# Side-chain substitutions in a minibinder against a bacterial N-acetyltransferase domain-containing protein

The target was a bacterial N-acetyltransferase domain-containing protein.

Target sequence: MIRPFQKEDMEPVIQIWLESSIQAHNFISEDFWTAKAKDMRAIYLPAAETYVYEDVDDVNGFISLYENTIAAIFVSPCCQGKGIGKELIAKAKELRKTLQLTVYKANHKSISFYEKCGFRFLSEQQDEHTGFTELVMIFP

Starting binder sequence: SEEERQRTIEILDKAIWTVLMEIYKLKVAINNLKVAYIELKELGENKAANIAKKAVEKLEKEKKKAKKIFRELNKEFAKVRGDPYEEIDPLKN

Structure prediction before any mutation:
């Protein structure tokens, strides 16, 4: 079940983001991600239009929008592969006629997922601080 | 004082939020103009395509300035809070 983010969802959402970020960026210390959780609570989540995926008693994923940008989409690591991401994207499509996102070029799994969701390549760019190549992808 | 520190945190919080929203607005505008450029080139509308290209270049410069301000504010925010700082977008995978 997908529904709007509520204040009570803050800690579940932070946990999903934290676990996913630590797993995806094991190169970066956990202390950084723990401190960054303060920014998630104070800045990023309050500024976003966020929807959560809820299963019975648990929030298992979320999607955050800024304008027509999907700024974040996260699914709890224990619940990946169950189509939750596809349902979150479908909610974003319901809310916006056009969507865009940025994804690291090396993240082939996510690129494939977005392509299956109807996103297409627009342009390539360099992250000026990390040097990593990013793709801008758009829907439709 | 602790009161002054908390007030500083609140001010920086609002400033960072404001700049973040501006960056996302610029991202949308830039990408829409990139699409317009591609489509105008395909139609053979070279003058209009060049206008879109120049608009992209102008807005990319504005986005770069806004990102610099965002980074500087986040560094001060981390400093005031005693937190570590990295140049990483916490939402990007």
């Amino acid at each position: 079940m997908i529904r709007p983010f509520q204040k009570e969802d803050m800690e579940p959402v932070i946990q999903i983001w934290l676990e996913s970020s630590i797993q995806a960026h094991n190169f970066i210390s956990e202390d950084f991600w723990t401190a960054k959780a303060k920014d998630m609570r104070a800045i990023y989540l309050p500024a976003a239009e966020t929807y959560v995926y809820e299963d019975v008693d648990d929030v298992n994923g979320f999607i955050s929008l800024y304008e027509n940008t999907i700024a974040a989409i996260f699914v709890s690591p224990c619940c990946q592969g169950k189509g939750i991401g596809k349902e979150l994207i479908a909610k974003a499509k319901e809310l916006r006629k056009t969507l865009q996102l940025t994804v690291y070029k090396a993240n082939h799994k996510s690129i494939s997922f977005y392509e299956k969701c109807g996103f297409r390549f627009l342009s390539e760019q360099q992250d000026e601080h990390t040097g990593f190549t990013e793709l801008v992808m758009i829907f439709p | 004082s602790e009161e002054e520190r908390q007030r500083t945190i609140e001010i920086l919080d609002k400033a960072i939020w404001t700049v973040l929203m501006e960056i996302y607005k610029l991202k949308v505008a830039i990408n829409n103009l990139k699409v317009a450029y591609i489509e105008l080139k395909e139609l053979g509308e070279n003058k209009a395509a060049n206008i879109a290209k120049k608009a992209v270049e102008k807005l990319e410069k504005e986005k770069k300035k806004a990102k610099k301000i965002f980074r500087e504010l986040n560094k001060e925010f981390a400093k005031v809070r005693g937190d570590p700082y990295e140049e990483i977008d916490p939402l990007k995978n």

All structures and outcomes described here were predicted by computation, and none was measured experimentally.

## W17A/E86Y

In the starting binder, the first parent sequence, Trp17 in helix 1 rested against target Ile43 and Ala47, while Glu86 in the C-terminal loop touched target Phe32. Under W17A/E86Y, predicted affinity hardly moved, and the parent sequence was kept.

Ala17 touched only target Ile43, and Tyr86 lay against target Ala35 and Lys36. The binder shifted, bringing its Met21 onto target Ile43 and drawing its Leu20 off target Tyr44. Gains and losses may have cancelled.

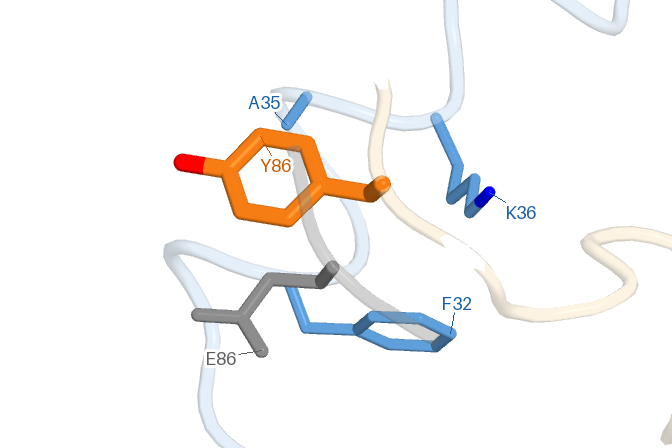
E86Y beside target Phe32, Ala35 and Lys36, with the old side chain gray, the new one orange and target residues blue. These views use one predicted model apiece and draw its polar contacts as dashes; the text follows the consensus of the predictions, so the two can differ.

## V28H/E86Y

This design replaced Val28 in helix 1, which met target Gln100, along with Glu86 beside target Phe32. After V28H/E86Y, the binder showed a loss in predicted affinity relative to the parent sequence.

No reliable binding arrangement emerged. The larger, more polar histidine may have fitted poorly, but its effect was not isolated.

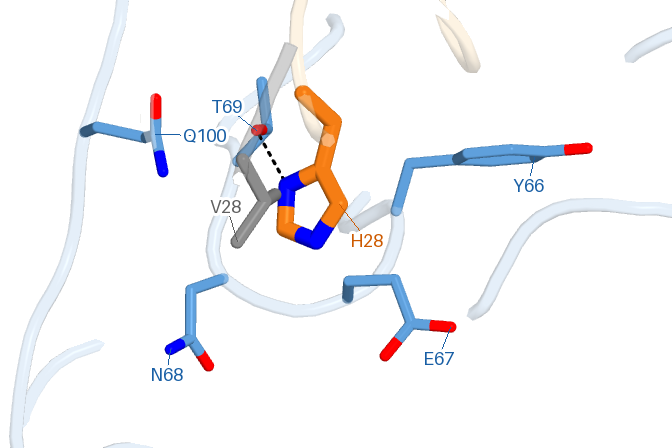
V28H near target Tyr66, Thr69 and Gln100.

## K67Y

Binder Lys67, in helix 2, only grazed target Glu128. K67Y amounted to a large downgrade to predicted binding.

The binder could not be placed with confidence. Losing a positive charge near an acidic residue may have mattered, but so faint a contact did not explain the size of the drop.

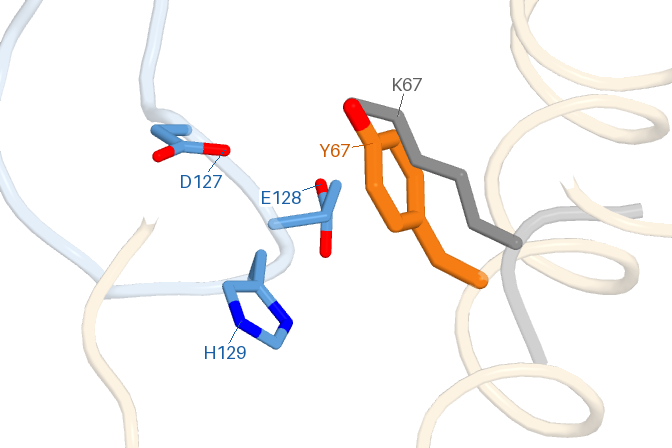
K67Y near target Asp127, Glu128 and His129.

## M21L

Binder Met21, in helix 1, lay against target Tyr66. Under M21L, computed affinity moved sharply downward.

The modelled complex was uncertain. Both side chains are hydrophobic, so shape was the likelier cause: branched leucine may not have settled against the ring as flexible methionine did.

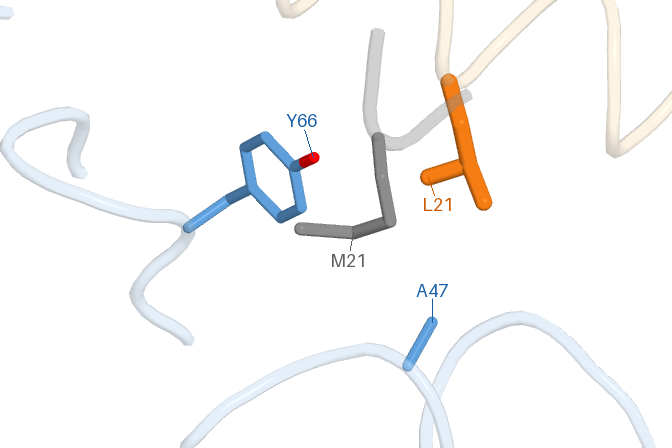
M21L beside target Ala47 and Tyr66.

## L20P/K63L

Binder Leu20 in helix 1 contacted target Tyr44, whereas Lys63 in helix 2 scarcely reached target Gln125. After L20P/K63L, predicted affinity fell below that of the parent sequence.

Neither new residue held a steady target contact. The binder shifted, gaining loop contacts but losing others, including the hydrogen bond from its Lys34 to target Ser123. Proline lacks the amide hydrogen that helices rely on and may have distorted helix 1, though K63L could have contributed.

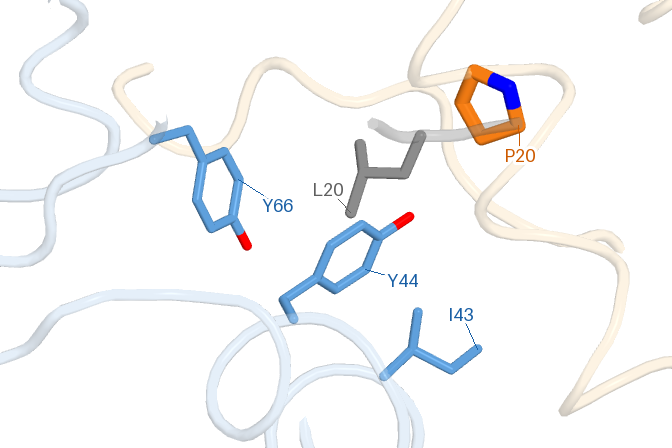
L20P near target Ile43, Tyr44 and Tyr66.

## L91G

Leu91, in the binder's loop, nestled among target Met40, Tyr44, Tyr66, Ala71 and Ala72. L91G was a severe downgrade to modelled binding.

No dependable placement was found. Glycine has no side chain, so it probably left this hydrophobic pocket empty and loosened the loop.

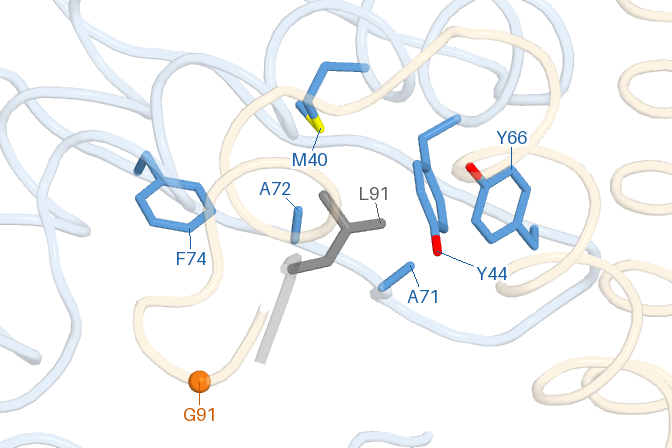
L91G laid onto the parent's pose, among target Met40, Tyr44, Tyr66, Ala71 and Ala72.

## Y24R/L91Y

Binder Tyr24 in helix 1 touched target Tyr66, Thr69 and Ala71, bordering the pocket filled by binder Leu91. Under Y24R/L91Y, expected affinity dropped steeply.

The new contacts could not be trusted. Arginine may have brought charge onto a surface suited to a ring, or tyrosine may have overfilled the pocket.

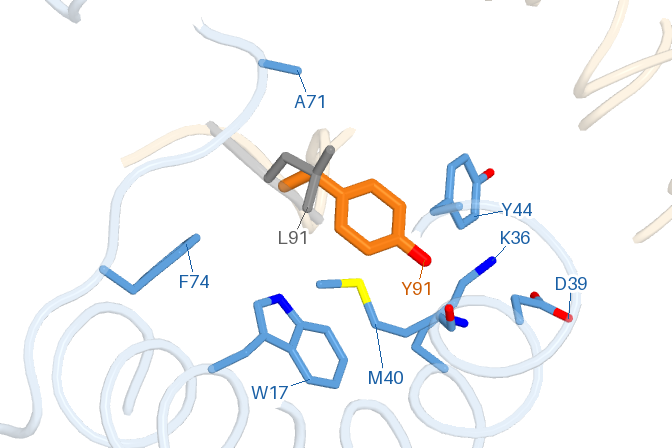
L91Y near target Trp17, Met40, Tyr44 and Phe74.

## I88L

Ile88, in the binder's loop, leaned on target Ile28 and Trp33. After I88L, the binder showed approximate parity in predicted affinity with the parent sequence, which was retained.

Leu88 met target Phe32 instead. Binder Trp17 gained a hydrogen bond to the backbone of target Ile43, while binder Asn31 lost one to target Gln100. The design apparently traded contacts of similar worth.

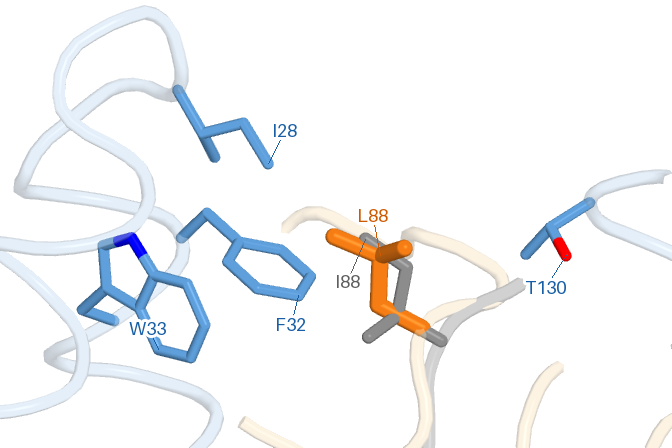
I88L beside target Ile28, Phe32 and Trp33.

## K34T/L91I

Binder Lys34 in helix 1 touched target Leu122 and hydrogen-bonded to target Ser123, while binder Leu91 occupied the hydrophobic pocket. K34T/L91I represented a major downgrade to predicted binding.

The binder's position was unresolved. Threonine may have been too short to keep lysine's contacts, and isoleucine, which branches nearer the backbone than leucine, may have mismatched the pocket. Neither was tested alone.

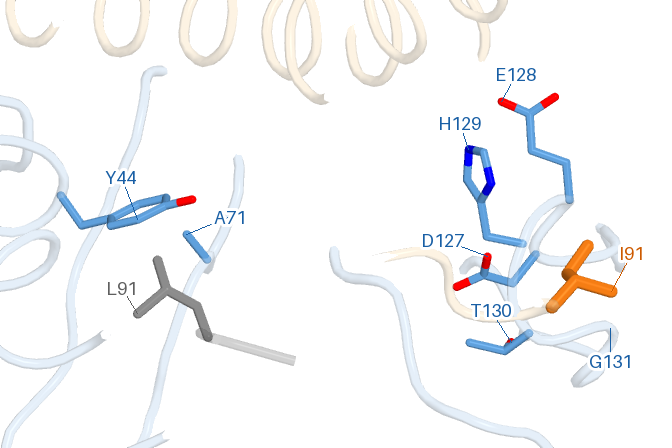
L91I laid onto the parent's pose, near target Tyr44, Ala71 and His129.

## L20F

Binder Leu20, in helix 1, pressed against target Tyr44. Under L20F, predicted affinity moved far downward.

The model gave no firm placement for the binder. Phenylalanine is hydrophobic like leucine, but its larger, rigid ring may not have fitted the space beside target Tyr44.

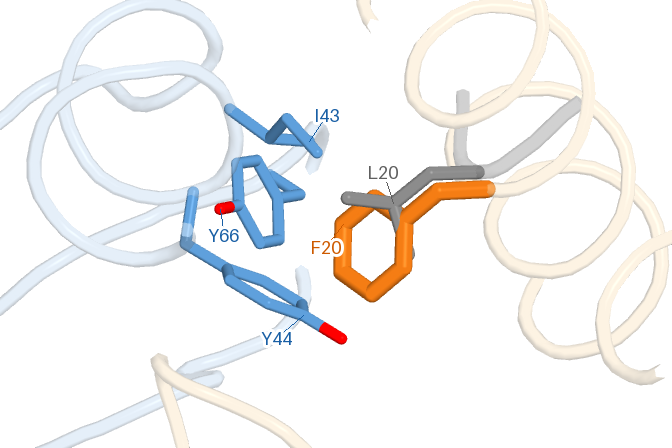
L20F laid onto the parent's pose, near target Ile43, Tyr44 and Tyr66.

## K25Y/P90E

Binder Lys25 in helix 1 lay against target Glu67. Binder Pro90, in the loop, touched target Trp17, Lys36 and Tyr44, and its backbone hydrogen-bonded to that tryptophan. After K25Y/P90E, the binder showed a large loss in computed affinity relative to the parent sequence.

No credible complex resulted. Possible causes included losing proline's rigidity, placing a carboxylate among aromatic rings, and removing a positive charge beside target Glu67.

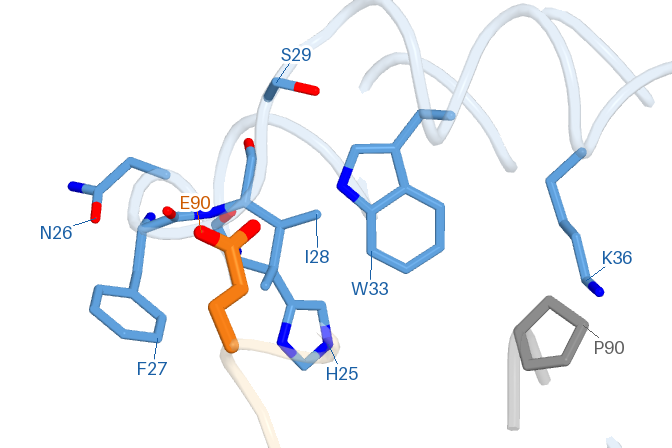
P90E laid onto the parent's pose, near target His25, Ile28, Trp33 and Lys36.

## E86I

Glu86, in the binder's loop, sat against target Phe32. E86I was an upgrade to predicted binding, and this design became the parent sequence.

Ile86 kept that contact, and binder Pro90 gained one with target Met40. A nonpolar side chain probably suited the phenyl ring better than a charged one.

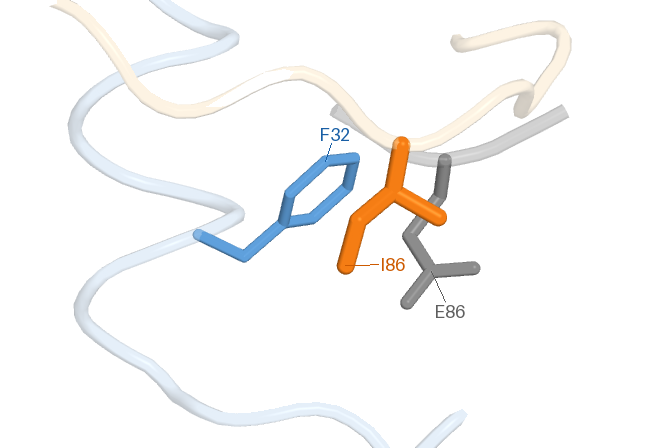
E86I beside target Phe32.

## Y24D/K27R

In helix 1 of the new parent sequence, Tyr24 covered target Tyr66, Thr69 and Ala71, and Lys27 brushed target Gln100. Under Y24D/K27R, predicted affinity fell heavily.

The binding arrangement was unreliable. Replacing a broad ring with a short, charged aspartate was a plausible cause, although K27R could not be excluded.

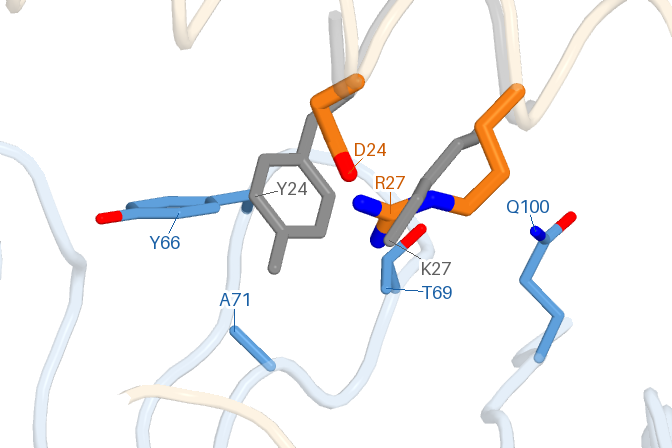
Y24D/K27R near target Tyr66, Thr69, Ala71 and Gln100.

## I88Y

In this parent sequence, loop residue Ile88 contacted target Phe32. After I88Y, the binder showed a loss in computed affinity.

Tyr88 touched target Phe32 and Trp33, and its backbone hydrogen-bonded to target Lys36. However, binder Pro84 left target Ala35, and binder Lys92 lost its salt bridge to target Asp127. Accommodating the larger ring may have cost the loop more than it gained.

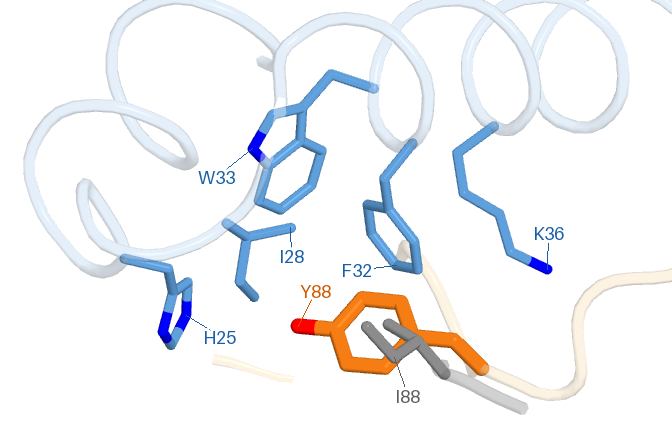
I88Y among target Ile28, Phe32, Trp33 and Lys36.

## E87Y

Glu87, in the binder's loop, lay against target His129 and hydrogen-bonded to it. E87Y was a large downgrade to expected binding.

No trustworthy contacts could be assigned. A bulky, neutral phenol probably could not reproduce the carboxylate's interaction with histidine.

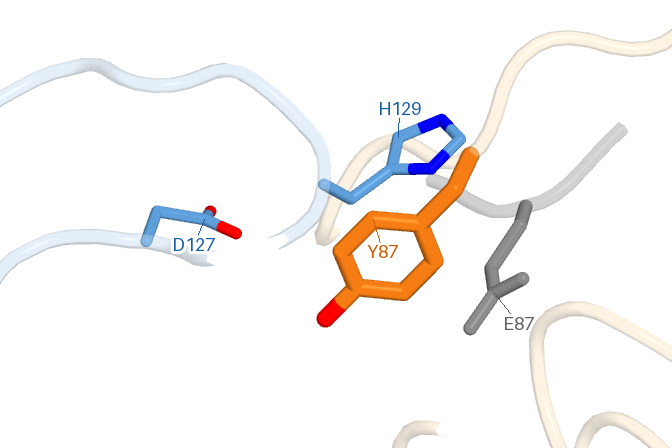
E87Y near target Asp127 and His129.

## K92Q

Binder Lys92, near the loop's end, rested on target Tyr104 and formed salt bridges with target Asp127 and Glu134. Under K92Q, modelled affinity moved steeply downward.

The binder found no convincing position. Glutamine can form hydrogen bonds but carries no charge, so the loss of both salt bridges was the likely cause.

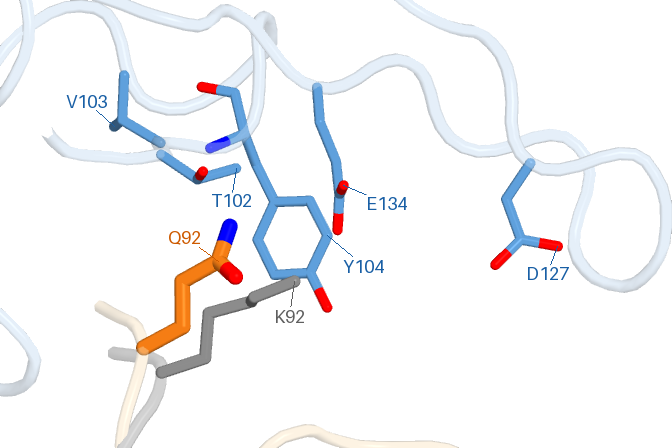
K92Q near target Tyr104, Asp127 and Glu134.

## K67Y/F77L

In binder helix 2, Lys67 had no consistent target contact, and Phe77 touched target Ile43. After K67Y/F77L, the binder showed a large gain in predicted affinity, and this design became the parent sequence.

Tyr67 lay against target Glu128 and His129, while Leu77 only skimmed target Asp39 and Ile43. Binder Lys64 gained a salt bridge to target Glu128, and binder Asp13 and Phe70 reached target Ile43 and His129, respectively. Binder Ile88 left target Phe32.

Because K67Y alone had fared badly, context appeared to matter. The smaller Leu77 may have let helix 2 settle so that tyrosine fitted, but F77L was never isolated, and E86I was now present too.

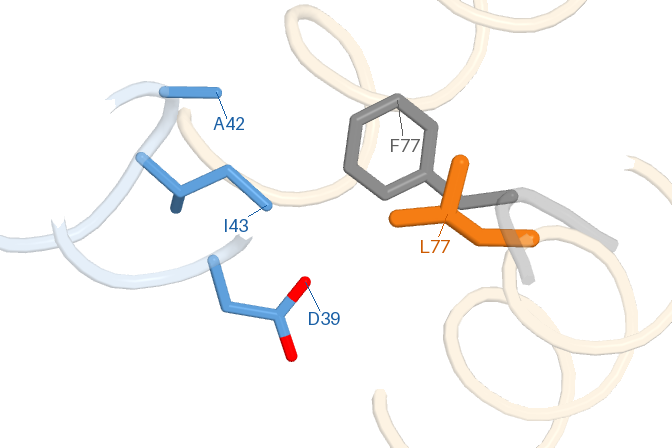
F77L beside target Asp39, Ala42 and Ile43.

## W17A

Binder Trp17, in helix 1, now rested on target Ala47. W17A amounted to a severe downgrade to predicted binding.

Ala17 touched target Ile43 and the binder shifted. Its Met21 moved onto target Ile43 and Ala47, its Asp13 and Ile16 left target Ile43, and its Tyr24 left target Thr69. The indole may have kept helix 1 in register. Since W17A/E86Y had been roughly neutral, that role seemed to depend on the surrounding sequence.

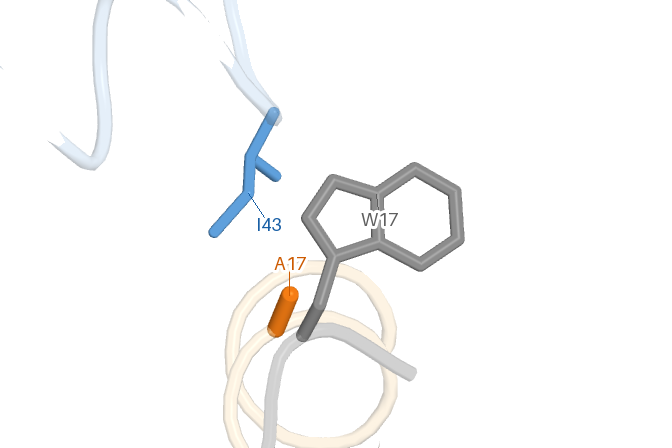
W17A beside target Ile43, with the old binder laid onto the new pose.

## R71W

Binder Arg71, in helix 2, made only glancing contact with target Glu128. Under R71W, predicted affinity moved downward.

Trp71 settled on target His129, while binder Tyr67, Phe70 and Asp89 all lost contact with it. The bulky ring seemed to displace useful neighbours.

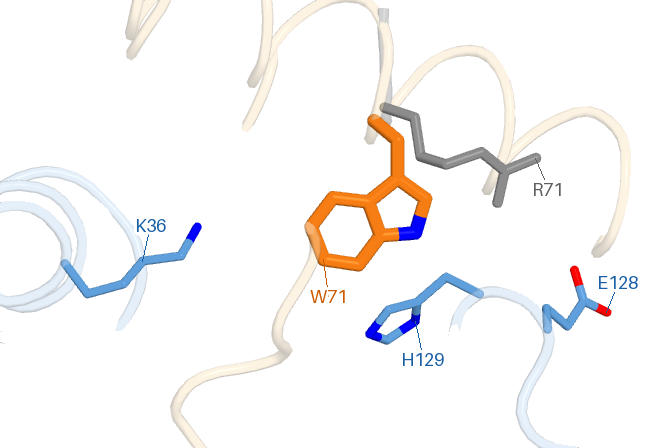
R71W near target Lys36, Glu128 and His129.

## The resulting sequence and the target's preferences

The best design overall carried K67Y/F77L/E86I and was predicted to bind far better than the start.

Final binder sequence: SEEERQRTIEILDKAIWTVLMEIYKLKVAINNLKVAYIELKELGENKAANIAKKAVEKLEKEKKKAYKIFRELNKELAKVRGDPYIEIDPLKN

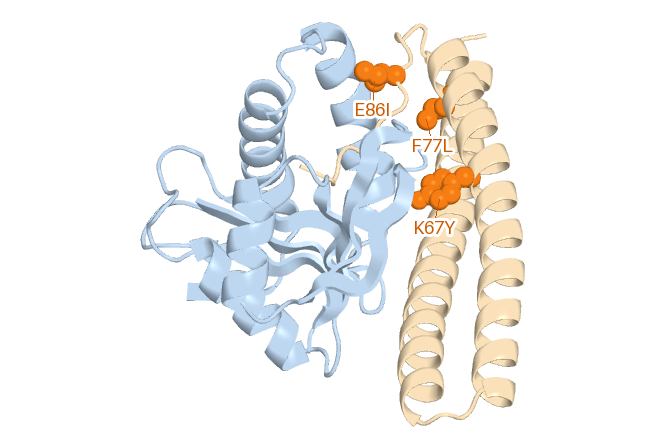
The final complex, with the target pale blue, the binder pale orange and the K67Y/F77L/E86I side chains as orange spheres.

In the binder's loop, the predictions favored leucine at 91 for the hydrophobic pocket, lysine at 92 for target Asp127 and Glu134, and glutamate at 87 for target His129. They also favored aliphatic side chains at 86 and 88, near target Phe32 and Trp33.

In helix 1, they favored binder Trp17, Leu20 and Met21 against target Ala47, Tyr44 and Tyr66. Support for keeping binder Tyr24 and Pro90 came only from paired substitutions. In helix 2, they favored Tyr67 together with Leu77.

The changes to avoid, according to these predictions, were emptying the pocket, neutralizing the charges at binder positions 87 or 92, branching at 21, and adding aromatic bulk at 20, 71 or 88.